# Reading a minibinder's interface with Ves

The target is protein Ves from Roseobacteraceae, or possibly one domain of it: MPTPWKNGGGLTREIASHSNIDDIHWRLSIADVDRDGPFSCFPGLSRILTVIEGNGMTLHTDDATLSAQPHQPLAFAGDLPVTGRLIDGPVRNFNLIFDPQHVRPSVRLHQGPQTLNLAPADHAVHCLNGTVDLNGTTLNPGDTALITSGDIYMPDKTEIICVTL

The starting design is an 83-residue minibinder: MSEDAERRRSFFRRVIERILRDSGASDPDAPRDEADPSDPFILVIRYEDTGDGRYFRIYVYTLPDGNQVFSFSGELKDRPPAV

Computed backbone of the complex, before any changes:
């Protein structure tokens, strides 16, 4: 078991990103956060944060408190100075950071049983629970698929995040 | 295919093609028009934490003929601060 986080955040993993030499367009990441602390600032960018494990967290600003409830995407400006406060234990967060001048994304959670049709676009599909099938390709919990179109076959007790960029 | 669809697909396709090239999974001698534009283009990305604050990525790509290619980032990456 890794030691507790020691300096105000947690550790992240980059899933995928797209950027120019000087400009990030978008970045997907998964972070483990085990203590309260300040968020990094990303001037000119926007964030959509989804708590995918744990009981959620609150984001405290000078003027307001935002609530990041489990499995409910929360959008906020990347330059907003916020301090995160955990609700009853650590969380795992799925993060999209993006430049709104280059992409207009959506982040949606879906639960089985159902079949989803992905119209042609750039999609990132992250599997949260169970196992789903994307056009014959198996996606297990923790996997992320980059896909431009197709069908997602979702059995009962499955859940995904679908990012359309 | 329309120019808008081509443009949108070129971002994700370029990202996926770069990953496969850098990992050694692509065939540089394959004809450039071999892929059917209507075929789904799927890249699966999986993470493995090493337990020492680092991680690496595993890529799984399904070719048009249905065969899978497994590749991994040869680069062990530090996990940066989350927030």

The site is mostly strands. Binder strand 1 pairs with target T144 and L146, helix 1 lies over target H18, W26 and D122, and strand 2 meets target R13 and E14. The binder's tail, its terminal loop, reaches target S40.

All structures and binding effects here are computed, and none has been tested experimentally. Each trial is compared with the parent, the best design so far. Residues belong to the binder unless marked as target or Ves.

## The two strands

Should I42F, on strand 1, go into the next design? Prediction: no, it seems to undermine binding severely.

I42 nestles against target L134 and I147, whereas the phenylalanine variant cannot be placed reliably on Ves. The rigid ring may be too bulky for this hydrophobic patch.

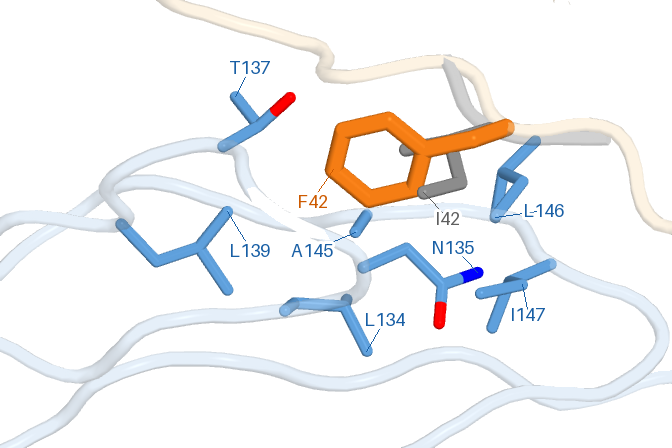
I42F beside target L134, T137 and I147, with the old side chain gray, the new one orange and target residues blue. Dashes in these pictures mark polar contacts in a single prediction; some don't hold up in repeat predictions, and the text doesn't count them.

What happens to binding with R57T, on strand 2? Prediction: it likely stays put.

Threonine gives up arginine's salt bridge to target E14 and finds no lasting partner. That ion pair may be worth little, or a new contact between R14 and target H18 may compensate. The parent keeps R57.

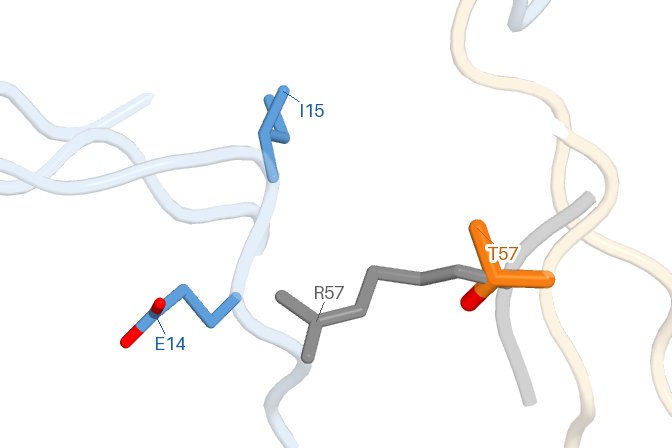
R57T with target E14 and I15.

## Helix and tail

What is the impact of helix replacement R18D plus D78Y and R79S in the tail? Prediction: binding strength increases.

Y78 lies against target L11, T12 and R13, where aspartate had no stable contact. S79 turns arginine's glancing touch into a backbone hydrogen bond with target T12, which P80 also bonds. Position 18 contributes little contact either way. A better-seated tail is a plausible cause, though no replacement is isolated. All three carry forward.

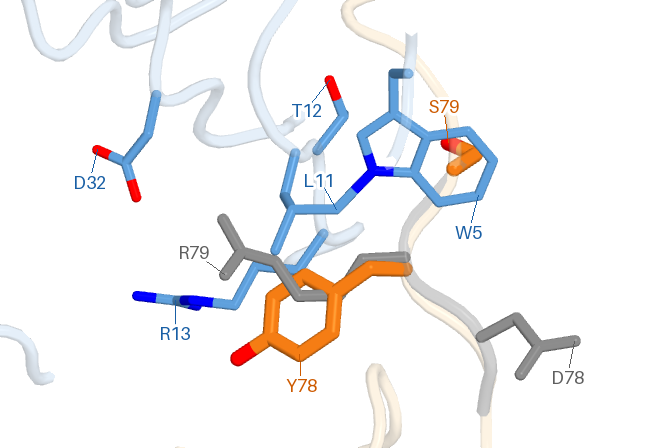
D78Y and R79S with target L11, T12 and R13.

Is the F11Y version a better binder than the parent? Prediction: no, they are on par.

Both rings reach from the helix to target H18, and tyrosine also meets target H25. The added hydroxyl seems merely tolerated, and F11 stays.

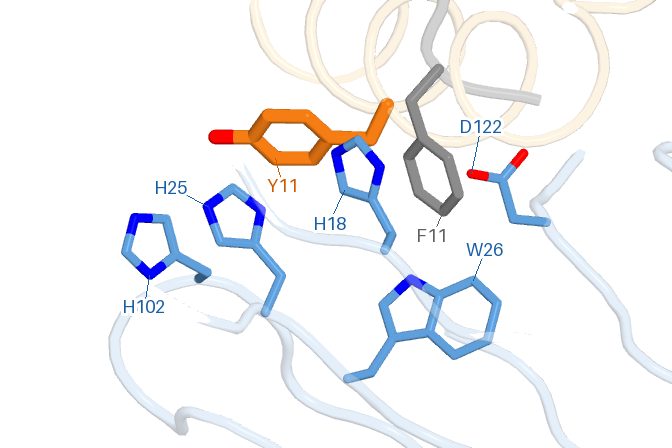
F11Y near target H18, H25 and W26.

## Around Ves T12

How does S79P rate as a replacement? Prediction: very harmful, most likely.

Proline rests against target T12, but the backbone bonds to it from positions 79 and 80 disappear. Proline lacks an amide hydrogen and restricts the backbone, so it probably cannot sit as serine does.

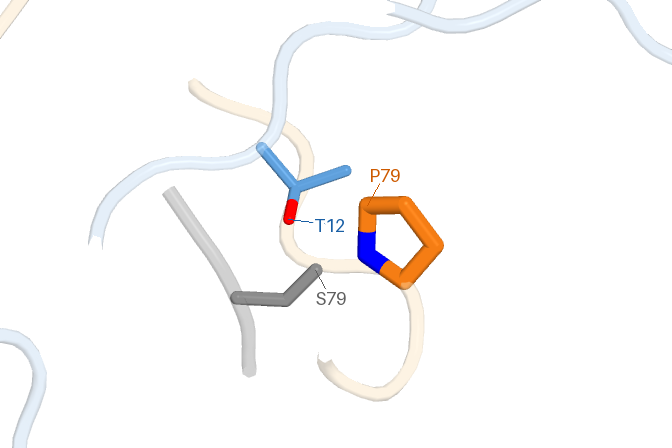
S79P at target T12, with the old binder overlaid on the new pose.

Should R46Q and Y47N on strand 1 be adopted along with S79N? Prediction: no, they seem to weaken binding greatly.

The binder shifts. Neutral Q46 loses the salt bridge to target D143, N47 only grazes target R13 where the ring had packed, and N79 touches target T12 without the backbone bond. Any of these losses could contribute.

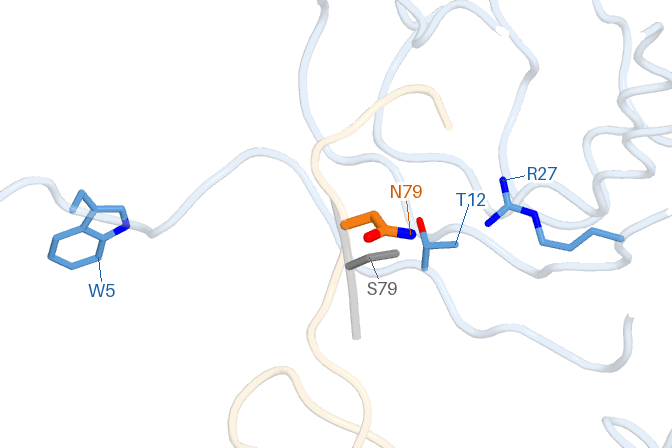
S79N in the combined variant, with target W5, T12 and R27.

What happens with S79N alone? Prediction: binding likely goes down.

The backbone bond to target T12 survives, and although R46 loses packing against target D143, other contacts appear. The contacts leave the drop unexplained; perhaps small serine simply fits better. The milder loss suggests that the strand replacements added to the previous one.

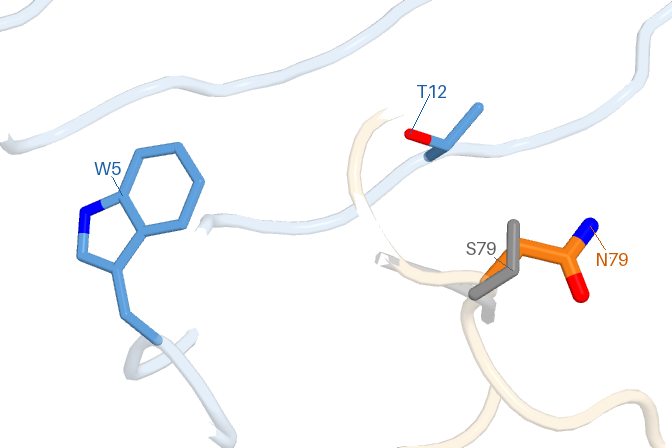
S79N alone, with target W5 and T12.

What is the impact of Y55Q on strand 2 together with S79Q and P80M? Prediction: binding strength decreases sharply.

Q55 loses tyrosine's packing against target R13 and its hydrogen bond to the target E14 backbone. In a shifted pose, Q79 meets target W5 and M80 meets target T12, E14 and R27, but neither keeps its backbone bond. The new packing apparently cannot cover the losses.

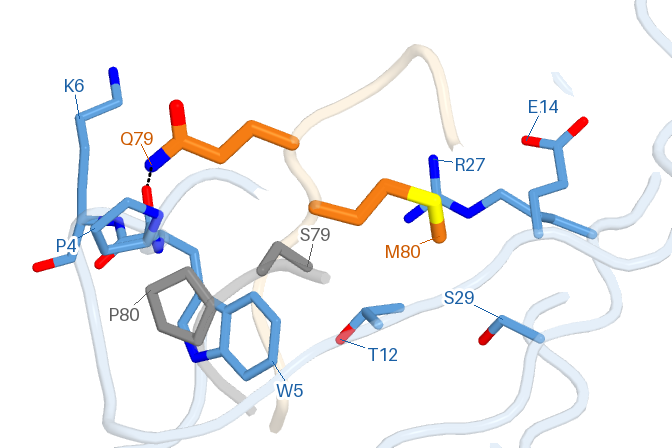
P80M and S79Q near target W5, T12, E14 and R27, with the old binder overlaid on the new pose.

Is the P81D version a better binder than the parent? Prediction: yes, by a wide margin.

Proline lay against target G9 and G10. Aspartate instead takes over the backbone bond to target T12 from P80, and A82 gains one to target S40. Removing proline may let the tail settle more comfortably; no contact points to a role for the charge. P81D joins the parent.

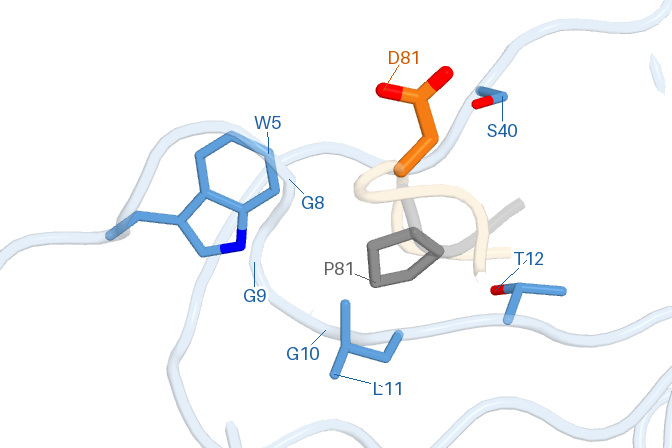
P81D with target G9, G10, T12 and S40.

## Around Ves R13 and D122

How do F41D and Y47D on strand 1 rate alongside P80A? Prediction: harmful, most likely.

D47 swaps ring packing for a salt bridge with target R13, while positions 41 and 80 make only faint contact before and after. Meanwhile, Y55 loses its hydrogen bond and R57 its salt bridge to target E14, which may outweigh the new charge pair.

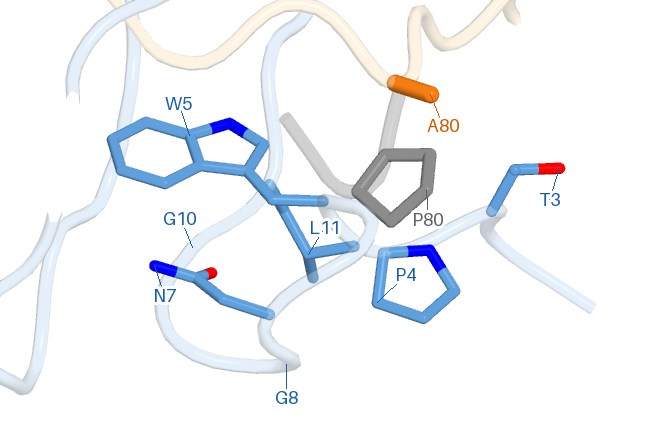
P80A near target W5, N7, G10 and L11.

Should helix replacements R14Q and D22R go forward with Y47D? Prediction: no, they seem to undermine binding badly.

R22 finds no partner but removes a negative charge near target E14, and D47 adds a salt bridge while still packing against target R13. However, Q14 loses arginine's salt bridge to target D122 and most of its contact with target H18.

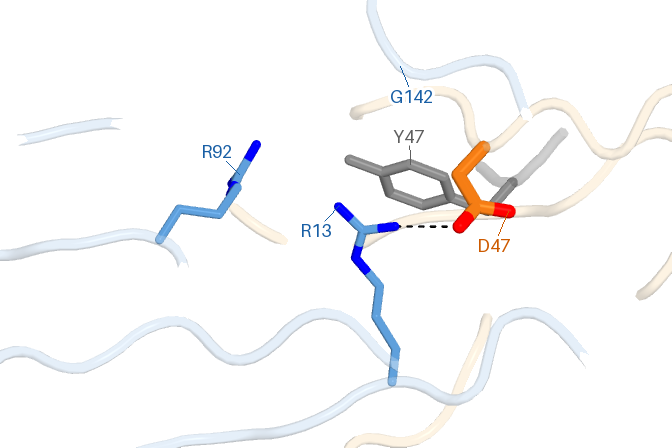
Y47D with target R13, R92 and G142.

What happens with R14Q by itself? Prediction: binding likely falls steeply.

The shorter, neutral glutamine holds neither target H18 nor D122, and R7 also slips off target A121 and T148. Arginine's reach and charge probably anchor the helix, and losing them could suffice to explain the previous trial.

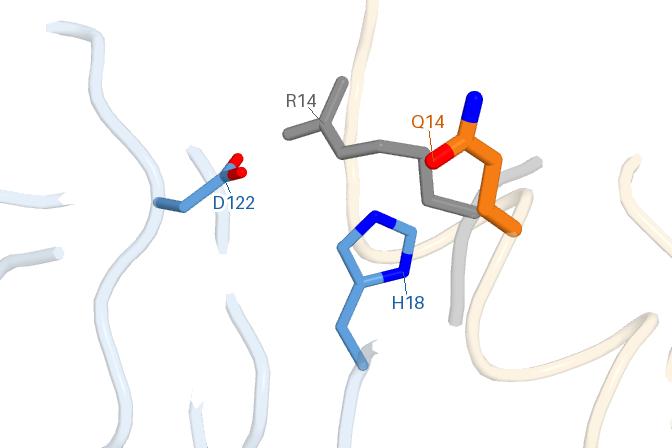
R14Q with target H18 and D122.

## Around Ves L146

What is the impact of R7K and V15S in the helix plus K77I in the tail? Prediction: binding strength decreases greatly.

In the parent, R7 lies against target P120, A121 and T148, V15 meets target W26 and L146, and K77 brushes target T12. The variant yields no trustworthy placement. Polar serine may suit the hydrophobic patch poorly, but the effects cannot be separated.

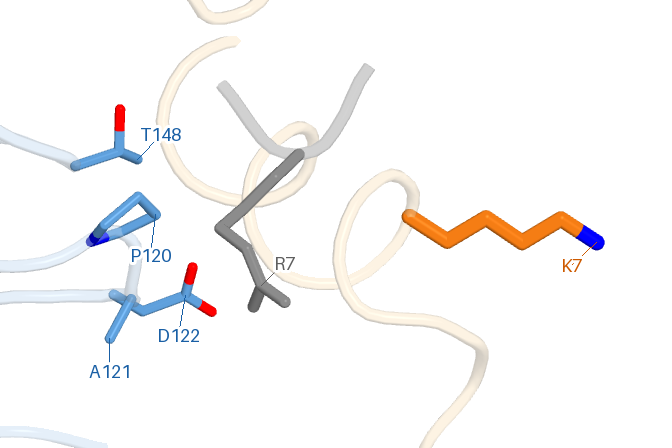
R7K near target P120, A121 and T148, with the variant overlaid on the parent's pose.

Is a version with D18K, L43V and I45V better than the parent? Prediction: no, it is a much poorer binder.

Both valines keep strand 1's backbone bonds, though V43 loses leucine's packing against target L146 while V45 retains that contact. In this parent, D18 hydrogen-bonds to target H18 and S19. Lysine's side chain cannot accept hydrogen bonds, which may explain why those links vanish.

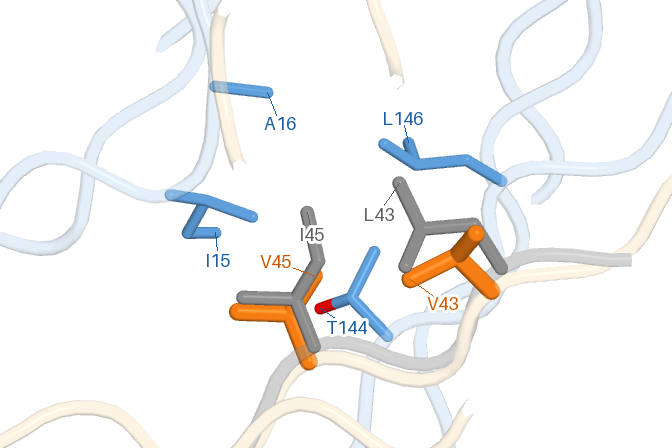
I45V and L43V with target I15, T144 and L146.

How do helix replacements R8Y and F11R rate together with Y55F? Prediction: very harmful, most likely.

Y8 engages target P120, A121 and D122, where arginine hardly reached Ves. But R11 trades phenylalanine's packing against target D122, L146 and T148 for a backbone hydrogen bond, and F55 lacks the hydroxyl that bonded target E14. The binder shifts and R14 leaves target H18, so several causes are possible.

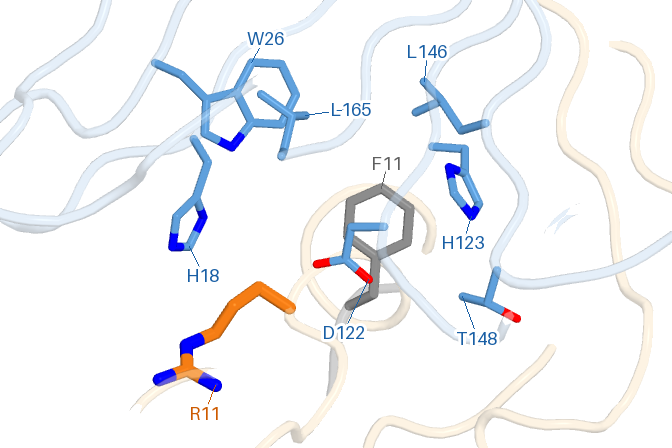
F11R with target D122, L146 and T148.

Should L43I go into the next design? Prediction: it is optional, as binding seems unaffected.

Isoleucine keeps the backbone bond to target L146 but loses leucine's packing there, suggesting that strand pairing matters more at this position. The parent keeps L43.

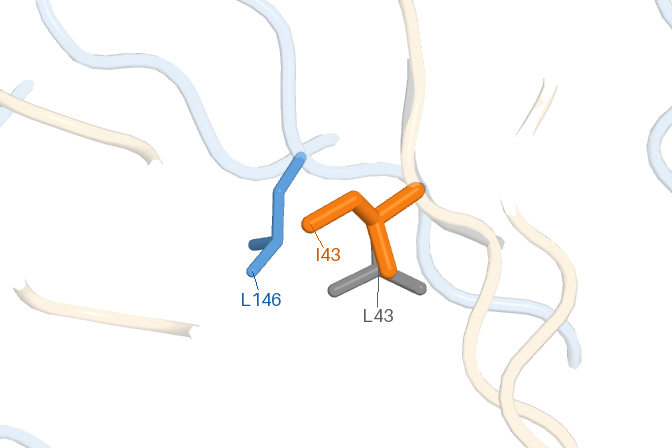
L43I beside target L146.

What happens with D4H, L43V and Y55Q combined? Prediction: binding likely drops a long way.

Helix position 4 only skims target P120 either way, and V43 loses packing but keeps its backbone bond, much as isoleucine did. Q55 lets go of target R13 and E14, making it the leading suspect, though it is never tried alone.

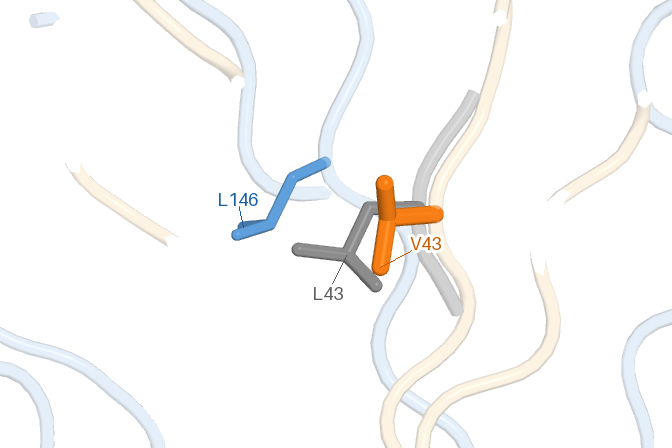
L43V beside target L146.

## The whole interface

The best design carries R18D, D78Y, R79S and P81D, and is predicted to bind far better than the start, with a confidently modeled interface: MSEDAERRRSFFRRVIEDILRDSGASDPDAPRDEADPSDPFILVIRYEDTGDGRYFRIYVYTLPDGNQVFSFSGELKYSPDAV

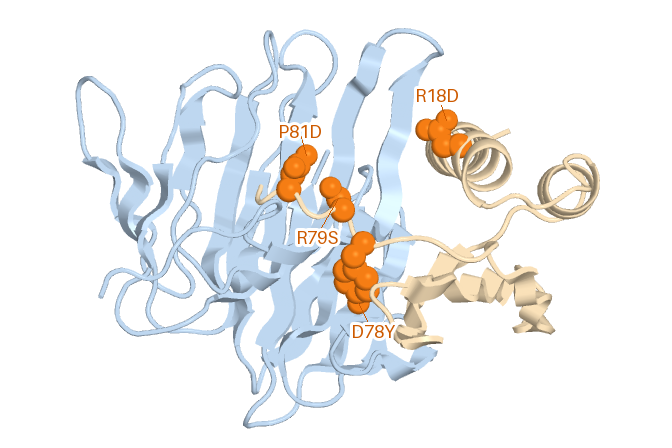
The final complex, with Ves pale blue, the binder pale orange and side chains that differ from the start as orange spheres.

The predictions favor a tail whose backbone bonds to target T12 and S40, with aromatic Y78, small S79 and aspartate in place of proline at 81. On the helix, they most clearly favor long, positive R14 beside target H18 and D122. Combined trials also suggest keeping an aromatic at 11, hydrophobic V15 and hydrogen-bonding D18.

On the strands, the predictions favor backbone pairing through positions 43 and 45, an aliphatic side chain at 42 and, less certainly, R46 opposite target D143 and tyrosines at 47 and 55 against target R13. They disfavor phenylalanine at 42, glutamine at 14 and proline or asparagine at 79, and give no support for trading the ring at 47 for a salt bridge.